The starting design is a nanobody against the Mycobacterium long chain fatty acid-CoA synthetase Faa4p, or possibly one domain of it.

Target: MPIQQPTLRRPQSFGSTRTRRVAPRVTGPTVGQCFDIEVIRDTDGWMVRIPEIGASARASRRAAIELVARECIAEQTGIPIGYVVVFVAREIV

Starting design: QVKLQESGGGLVQPGESLTLSCAVSVRISSFSMVGWYRQAPGKQREMVASISRSGSEIYLDSVKGRFTVSRDNTKNTVKLQMNSLKPEDTAIYYCNAVNYYPDSEDRYWGQGTQVTVSS

This is the structural model for those sequences.
Amino acid sequence: MPIQQPTLRRPQSFGSTRTRRVAPRVTGPTVGQCFDIEVIRDTDGWMVRIPEIGASARASRRAAIELVARECIAEQTGIPIGYVVVFVAREIV
Amino acid sequence: QVKLQESGGGLVQPGESLTLSCAVSVRISSFSMVGWYRQAPGKQREMVASISRSGSEIYLDSVKGRFTVSRDNTKNTVKLQMNSLKPEDTAIYYCNAVNYYPDSEDRYWGQGTQVTVSS
């Protein structure tokens, strides 16, 4: 059965399903989608809450917070990670 | 060739636990993220829990505190421990792996395993 997608790719015949997604092409200056995040220090490390998407993340170091937040948003929204911008709206130590 | 094979699904009662496992045919440390999505009938597929190459964990808020994602790089497996299961957790659960590039991604899916929590 053909797949009617922008790429028109047919599925492979093995037991696992492989899906390749190509991000929408942006032809002008890239405008990031900005998401507010909350950063919280606790006994096990750092927690990030991202209320706009109903998801959270954990990292062991504060320096990893912005990357993991962008990963979380990309996974939940499907927005390519290179277009995701985060703003720390609140930090609780 | 990347293959993902889920196991551990089944029928359980509310409040019970299940452990899903995913065997991956290549080193899982080569992926940006590995984890679990689910799709209930008539609903869109949603991310449930994922773990990054660096070990950072990401959770859908409705499962946080009940579900735990983990990986074993030596066994090339990804696991989802699901505790305190509820009927709304009923879905097909899919193992997923992704490599990110700045404006694209390569994403791989398993065949799915059914989890049914009786009401």
């Amino acid at each position: 059965m053909p797949i009617q997608q922008p790429t028109l790719r047919r599925p492979q015949s093995f037991g696992s399903t492989r899906t390749r997604r190509v991000a929408p092409r942006v032809t002008g200056p890239t405008v990031g989608q900005c998401f507010d995040i909350e950063v919280i220090r606790d006994t096990d490390g750092w927690m990030v809450r991202i209320p706009e998407i109903g998801a959270s993340a954990r990292a062991s170091r504060r320096a990893a917070i912005e990357l993991v937040a962008r990963e979380c948003i990309a996974e939940q929204t499907g927005i390519p990670i290179g277009y995701v911008v985060v703003f720390v709206a609140r930090e609780i130590v | 060739q990347v293959k993902l094979q889920e196991s551990g699904g089944g029928l359980v009662q509310p409040g019970e636990s299940l452990t899903l496992s995913c065997a991956v045919s290549v080193r899982i440390s080569s992926f940006s993220m590995v984890g679990w999505y689910r799709q209930a009938p008539g609903k869109q597929r949603e991310m449930v829990a994922s773990i990054s190459r660096s070990g950072s964990e990401i959770y859908l808020d409705s499962v946080k505190g009940r579900f735990t994602v983990s990986r074993d790089n030596t066994k090339n497996t990804v696991k989802l421990q699901m505790n305190s299961l509820k009927p709304e957790d009923t879905a097909i659960y899919y193992c997923n792996a992704v490599n990110y590039y700045p404006d694209s991604e390569d994403r791989y899916w398993g065949q799915g395993t059914q989890v049914t929590v009786s009401s």

Numbering runs sequentially along each chain, without an antibody scheme. All structures and binding outcomes here are computed, and none has been measured.

The binder lies across a target helix, with Met33 of CDR1, Ile58 of CDR2 and Tyr100 of CDR3 covering the stretch from Val68 to Glu75. That glutamate also accepts hydrogen bonds from the binder's Tyr37 and Tyr100 and forms a salt bridge with its Arg107. On one side, CDR2 pairs backbone to backbone with the target's Ser56 and Arg58. On the other, CDR3 runs alongside the target's Arg18, Arg20 and Arg21.

In CDR3, Tyr100 rests on the target's Ala74 and Ile81 while bonding to Glu75, and Asp106 pairs with its Arg20. Does Y100F/D106E reduce predicted affinity? Yes, it seems to fall, and no reliable pose emerges. Removing a hydroxyl and lengthening an acid could each disturb a polar contact, but their effects cannot be separated.

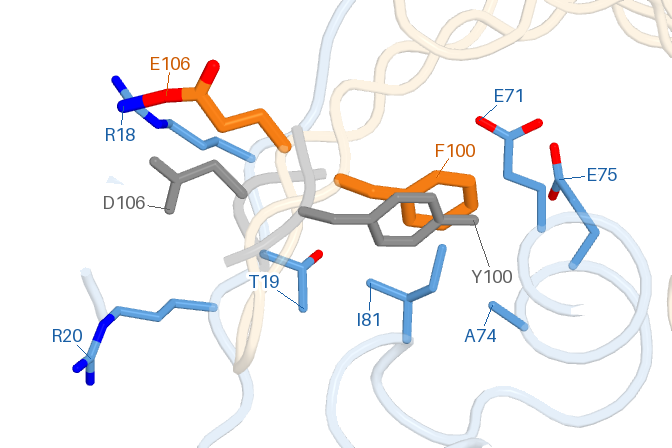
Y100F/D106E near target Arg20, Ala74, Glu75 and Ile81, with old side chains gray, new ones orange and target residues blue. Dashes in these pictures mark polar contacts in a single prediction; the text goes by what most predictions agree on, which may be fewer bonds.

Ser52 in CDR2 only grazes the target's Glu71, while Tyr100 sits by Ala74, Glu75 and Ile81. True or false: S52T/Y100F strengthens predicted binding. False; it gets much weaker, with no dependable placement. Threonine's extra methyl may crowd the helix, although the tyrosine hydroxyl is gone too.

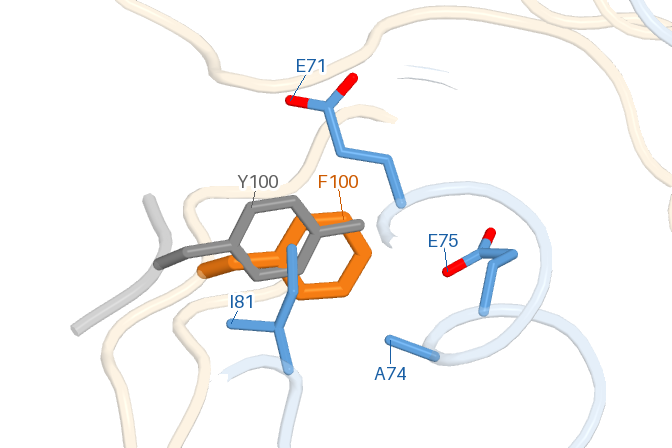
Y100F beside target Glu71, Ala74, Glu75 and Ile81.

Can you tell whether Y101G/E105S damages the interface? In CDR3, Tyr101 brushes the target's Ile81 and Glu105 makes a salt bridge with its Arg21. Yes, predicted binding likely suffers, and the pose becomes uncertain. Glycine may loosen the loop, and serine cannot supply the charge pair.

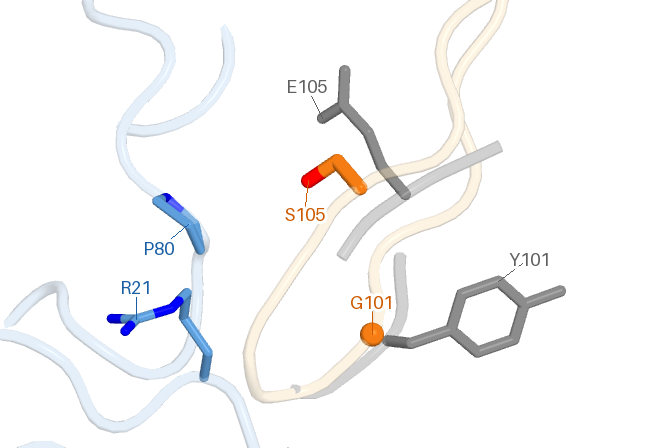
Y101G/E105S with target Arg21 and Pro80.

The binder's Glu105 and Asp106 pair with the target's Arg21 and Arg20, respectively. Is E105V/D106E better, worse or a tie? Much worse, the prediction says, and it offers no trustworthy pose. One acid disappears and the other reaches farther, which may spoil the fit to these arginines.

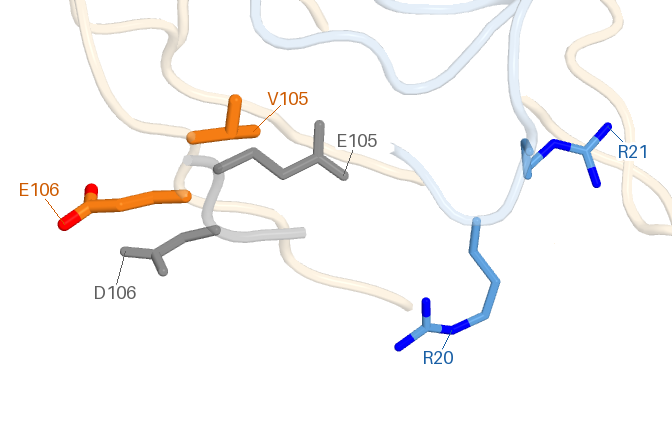
E105V/D106E beside target Arg20 and Arg21.

Glu57 in CDR2 and Pro102 in CDR3 make backbone hydrogen bonds to the target's Arg58 and Gly82, respectively. Does E57Y/P102L lower the expected affinity? Yes, predicted affinity drops sharply, and the binder finds no clear position. Backbone bonds depend on local shape, so losing proline's rigid ring could matter, as could removing an acid near an arginine.

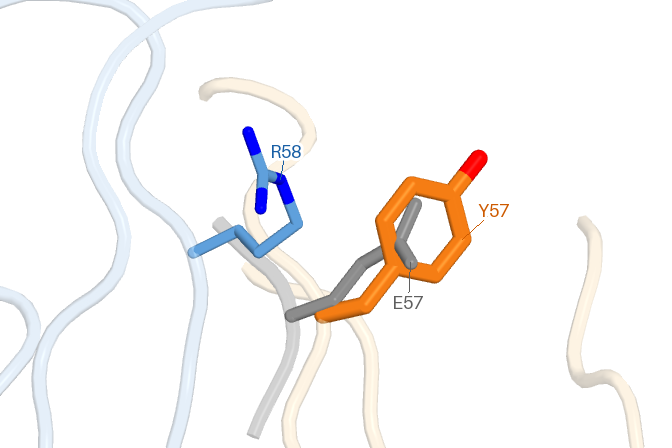
E57Y next to target Arg58.

True or false: P102K/R107L improves predicted binding. The binder's Pro102 bonds to the target's Gly82; Arg107 bonds to the Thr19 backbone and pairs with Glu75, though it lies near the like-charged Arg21. False; modelled binding is far weaker, with no settled pose. Leucine relieves the repulsion but forfeits the salt bridge, while lysine probably loosens the loop.

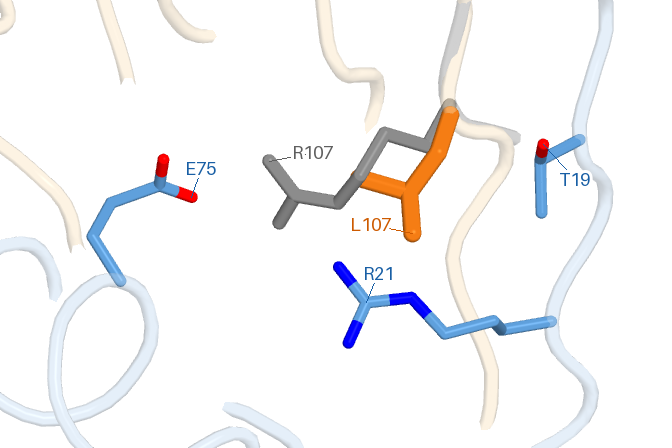
R107L laid onto the earlier pose, with target Thr19, Arg21 and Glu75.

Would you expect Y100F/S104D to harm the interface? The binder's Tyr100 donates its hydrogen bond to the target's Glu75, and Ser104 in CDR3 skims Arg21 and Ala23. Yes, binding is expected to weaken. Phe100 lies against the target's Glu71, Ala74, Glu75 and Ile81, but Asp104 merely brushes Pro80. The framework residues Met47, Asp61 and Gln111 each lose a contact, which may outweigh the ring's broader packing.

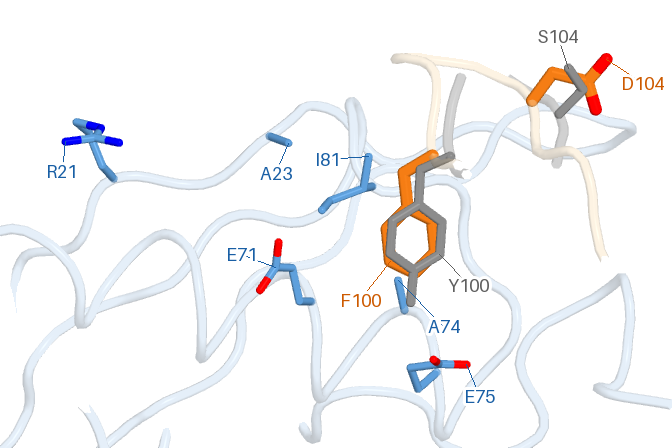
Y100F/S104D with target Arg21, Ala23, Glu71, Ala74, Glu75 and Ile81.

The binder's Glu57 holds the backbone of the target's Arg58, and Ser104 lightly meets Arg21 and Ala23. How would you tag E57H/S104Y: better, worse or tie? Far worse in the prediction, with no credible pose. A light contact need not mean spare room, and either new ring might be hard to accommodate.

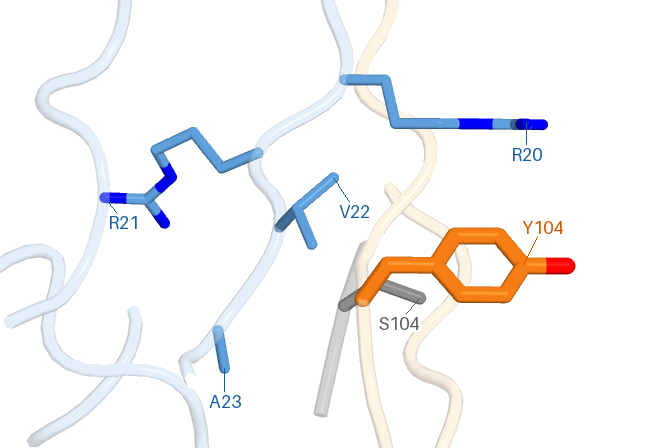
S104Y beside target Arg20, Arg21, Val22 and Ala23.

Does Y101F/S104R reduce modelled affinity? Both binder positions are peripheral, Tyr101 by the target's Ile81 and Ser104 by Arg21 and Ala23. Yes, computed affinity falls steeply, and the placement is unreliable. A new positive charge near the target's arginines is a plausible cause, though the lost hydroxyl may contribute.

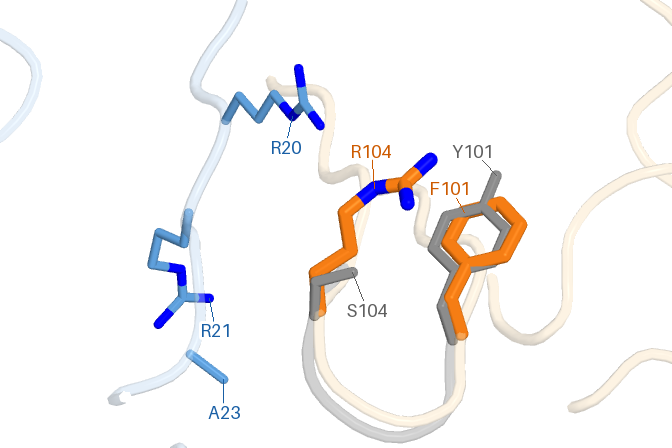
Y101F/S104R laid onto the earlier pose, with target Arg20, Arg21 and Ala23.

Ser56 of the binder's CDR2 presses on the target's Val68, and Tyr100 contacts Ala74, Glu75 and Ile81. True or false: S56G/Y100F strengthens computed binding. True, predicted binding improves greatly, and this design becomes the running best.

Gly56 only skims the target's Arg58 and Val68, while Phe100 covers Glu71, Ala74, Glu75 and Ile81. The binder's Ser52 gains a hydrogen bond to Glu71, though Tyr37, Met47 and Ile58 each give up a contact. Since Y100F has lost with three other partners, glycine may be what lets CDR2 settle, but neither substitution is tested alone.

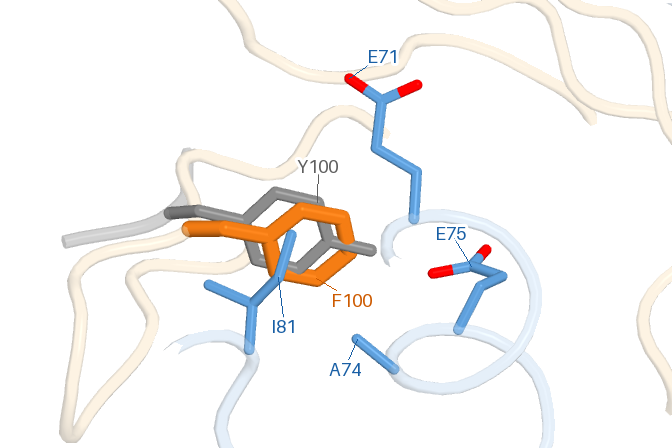
Y100F against target Glu71, Ala74, Glu75 and Ile81.

In the new running best, Val98 of CDR3 grazes the target's Glu75, and Arg107 forms a salt bridge with it. Can you say whether V98P/R107N damages the interface? Yes, modelled binding suffers badly, and no firm pose remains. Asparagine, like leucine earlier, lacks the positive charge, and proline may distort the base of the loop.

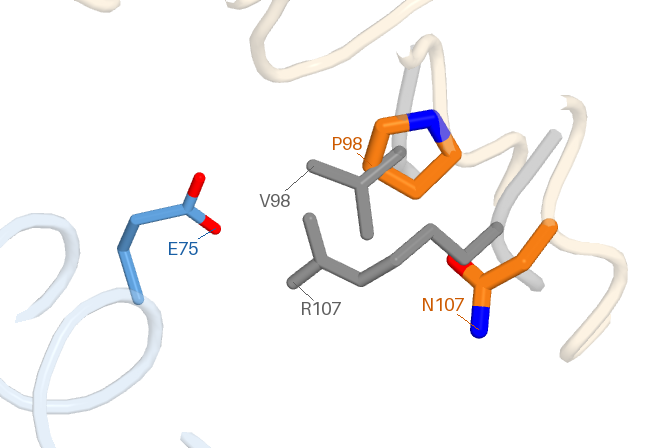
V98P/R107N laid onto the earlier pose, beside target Glu75.

In CDR2, Ser54 lightly touches the target's Leu67, Val68 and Glu71, and Gly56 skims Arg58 and Val68. Better, worse or tie for S54D/G56S? Predicted to be far worse, with the pose in doubt. This fits a preference for glycine at 56, but an aspartate repelled by the target's Glu71 could explain it too.

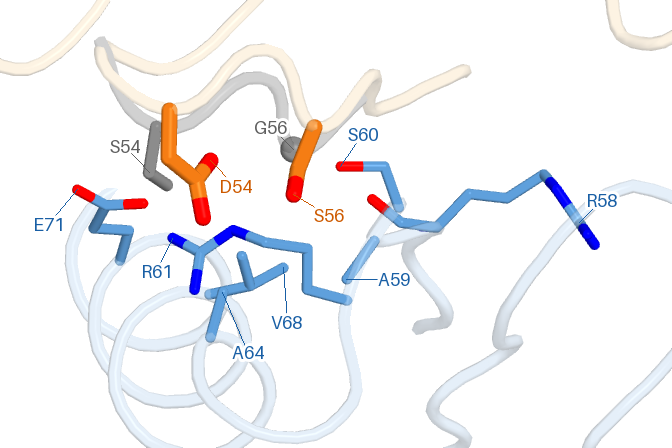
S54D/G56S laid onto the earlier pose, with target Arg58, Ala64, Val68 and Glu71.

The binder's Pro102 bonds to the backbone of the target's Gly82, and Asp103 brushes Pro80 and Tyr83. Does P102G/D103T reduce computed affinity? Yes, by a large predicted margin. Yet Gly102 bonds to both Ile81 and Gly82, and Thr103 rests on Tyr83. These contacts do not explain the loss; a more flexible loop may cost more to order.

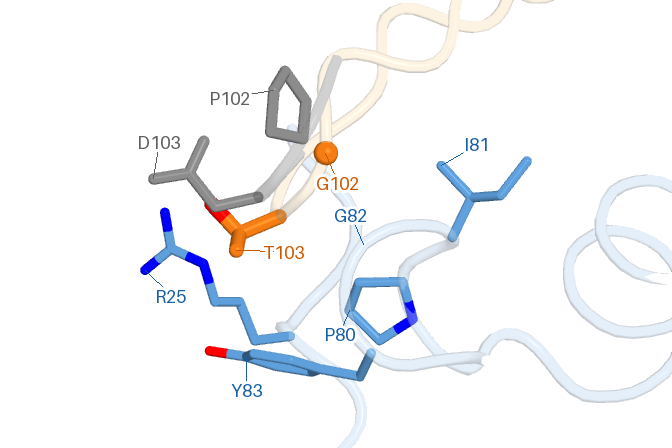
P102G/D103T with target Pro80, Ile81, Gly82 and Tyr83, the old binder laid onto the new pose.

True or false: Y101E/S104D is predicted to tighten binding. The binder's Tyr101 skirts the target's Ile81 and Gly82, and Ser104 now lies lightly by Pro80. False; computed binding weakens. Glu101 keeps the same faint contacts, while Asp104 nestles against the target's Arg20, Arg21 and Val22, with a salt bridge to Arg20 and a hydrogen bond to the Arg21 backbone. Those gains leave the decline unexplained.

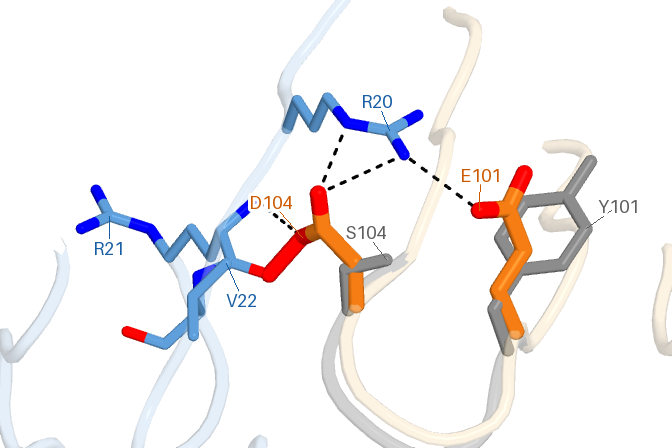
Y101E/S104D with target Arg20, Arg21 and Val22, the old binder laid onto the new pose.

Could you judge whether S52Y/S104L harms the interface? The binder's Ser52 donates a hydrogen bond to the target's Glu71, and Ser104 grazes Pro80. Yes, binding is expected to deteriorate severely, without a convincing pose. Tyrosine may be too large for serine's place against the helix, echoing the threonine result, though leucine could share the blame.

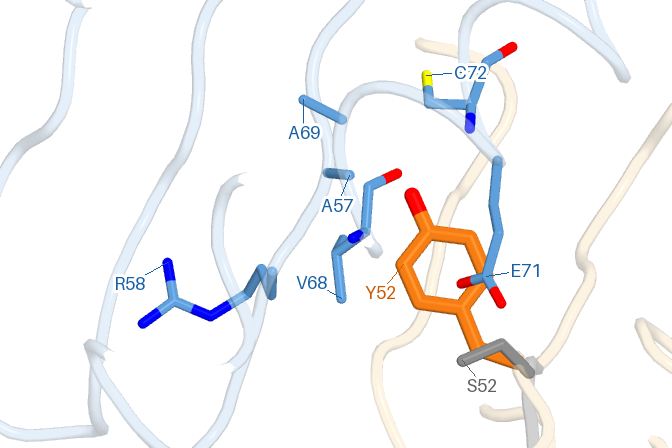
S52Y laid onto the earlier pose, with target Arg58, Val68, Glu71 and Cys72.

Met33 in CDR1 lies on the target's Glu71 and Glu75, while the binder's Glu105 no longer holds a lasting contact. Which tag suits M33L/E105S: better, worse or tie? Better, the prediction says, and both substitutions join the running best.

Leu33 covers the same two glutamates, and Ser105 just reaches the target's Thr19. The less flexible leucine may fit the helix more neatly. E105S belonged to a losing design earlier, but it then had a different partner and removed a salt bridge. The credit here remains shared.

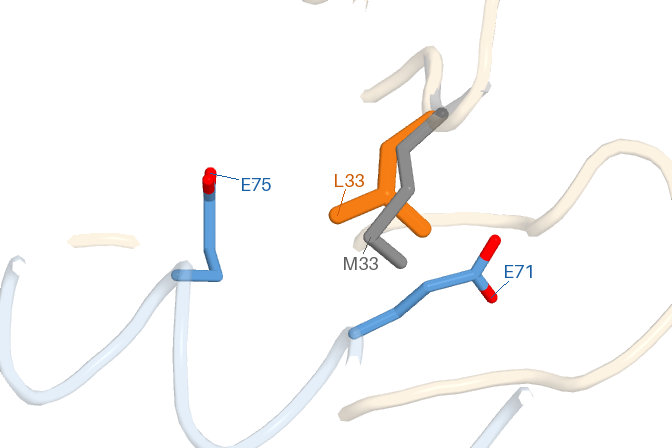
M33L with target Glu71 and Glu75, the old binder laid onto the new pose.

The binder's Ser105 brushes the target's Thr19, and Asp106 now pairs with Arg18. Does S105I/D106A lower modelled affinity? Yes, the predicted drop is large. The pose shifts, Ile105 lands on the target's Gly78 and Pro80, and Ala106 holds no stable contact. The new hydrophobic packing apparently cannot replace the salt bridge.

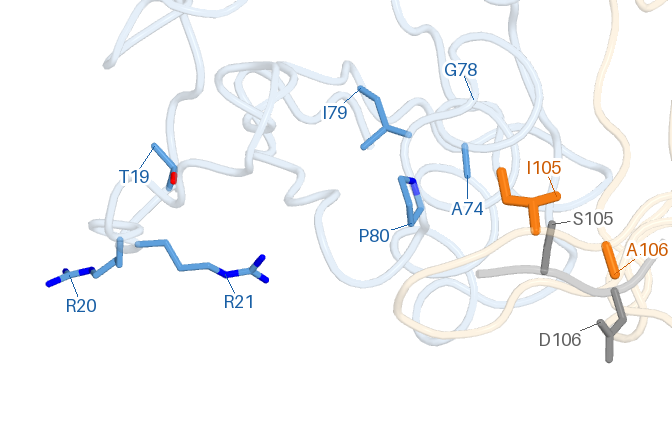
S105I/D106A with target Thr19, Gly78 and Pro80.

The binder's Val98 sits at the edge of the target's Glu75, and Asp103 lightly meets Pro80 and Tyr83. True or false: V98L/D103W strengthens modelled binding. False; it is predicted to be much weaker. Leu98 still only grazes Glu75, Trp103 leans on Gly82 and Tyr83, and the binder moves. The added bulk may push CDR3 out of place.

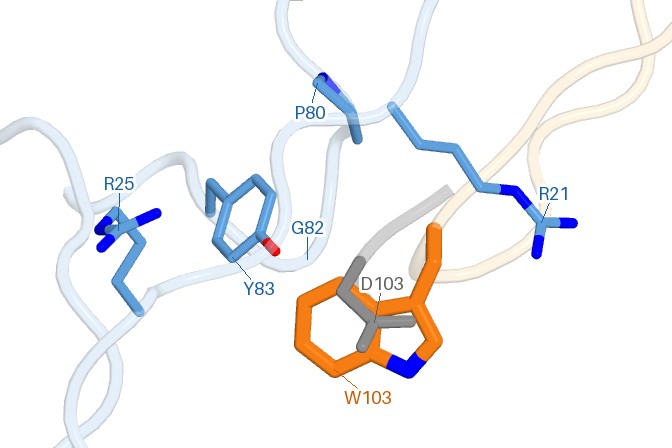
D103W with target Pro80, Gly82 and Tyr83.

The best design overall carries M33L/S56G/Y100F/E105S. It is predicted to bind far better than the start, and its interface is modelled with confidence.

Final design: QVKLQESGGGLVQPGESLTLSCAVSVRISSFSLVGWYRQAPGKQREMVASISRSGGEIYLDSVKGRFTVSRDNTKNTVKLQMNSLKPEDTAIYYCNAVNFYPDSSDRYWGQGTQVTVSS

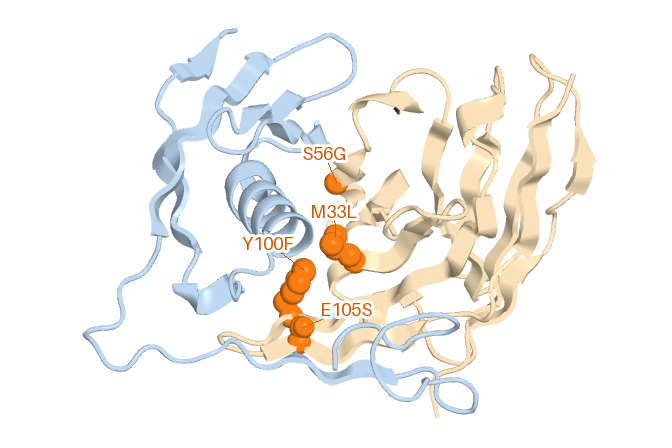
The final complex, with the target pale blue, the binder pale orange and side chains that differ from the start as orange spheres.

The predictions favor a binder centered on the target's Glu71 and Glu75. Hydrophobic side chains cover this helix: Leu33 over both glutamates, Ile58 on Cys72, and Phe100 reaching across to Ala74 and Ile81. Polar partners meet the charges, with the binder's small Ser52 bonding to Glu71 and its Tyr37 and positive Arg107 holding Glu75.

Around that center, they favor glycine at binder position 56 together with Phe100, a small serine at 105 together with Leu33, and a short acid at 106 for the target's Arg18. The binder's Glu57 and Pro102 keep backbone bonds to Arg58 and Gly82, and its Lys64 bonds to the target's Ser56.

They disfavor added bulk at binder positions 52, 103 and 104, replacing Pro102, and removing the charges at 106 and 107. Every substitution came in a pair, so these preferences are inferences, and extra contacts at the rim of CDR3 repeatedly fail to bring better predicted binding.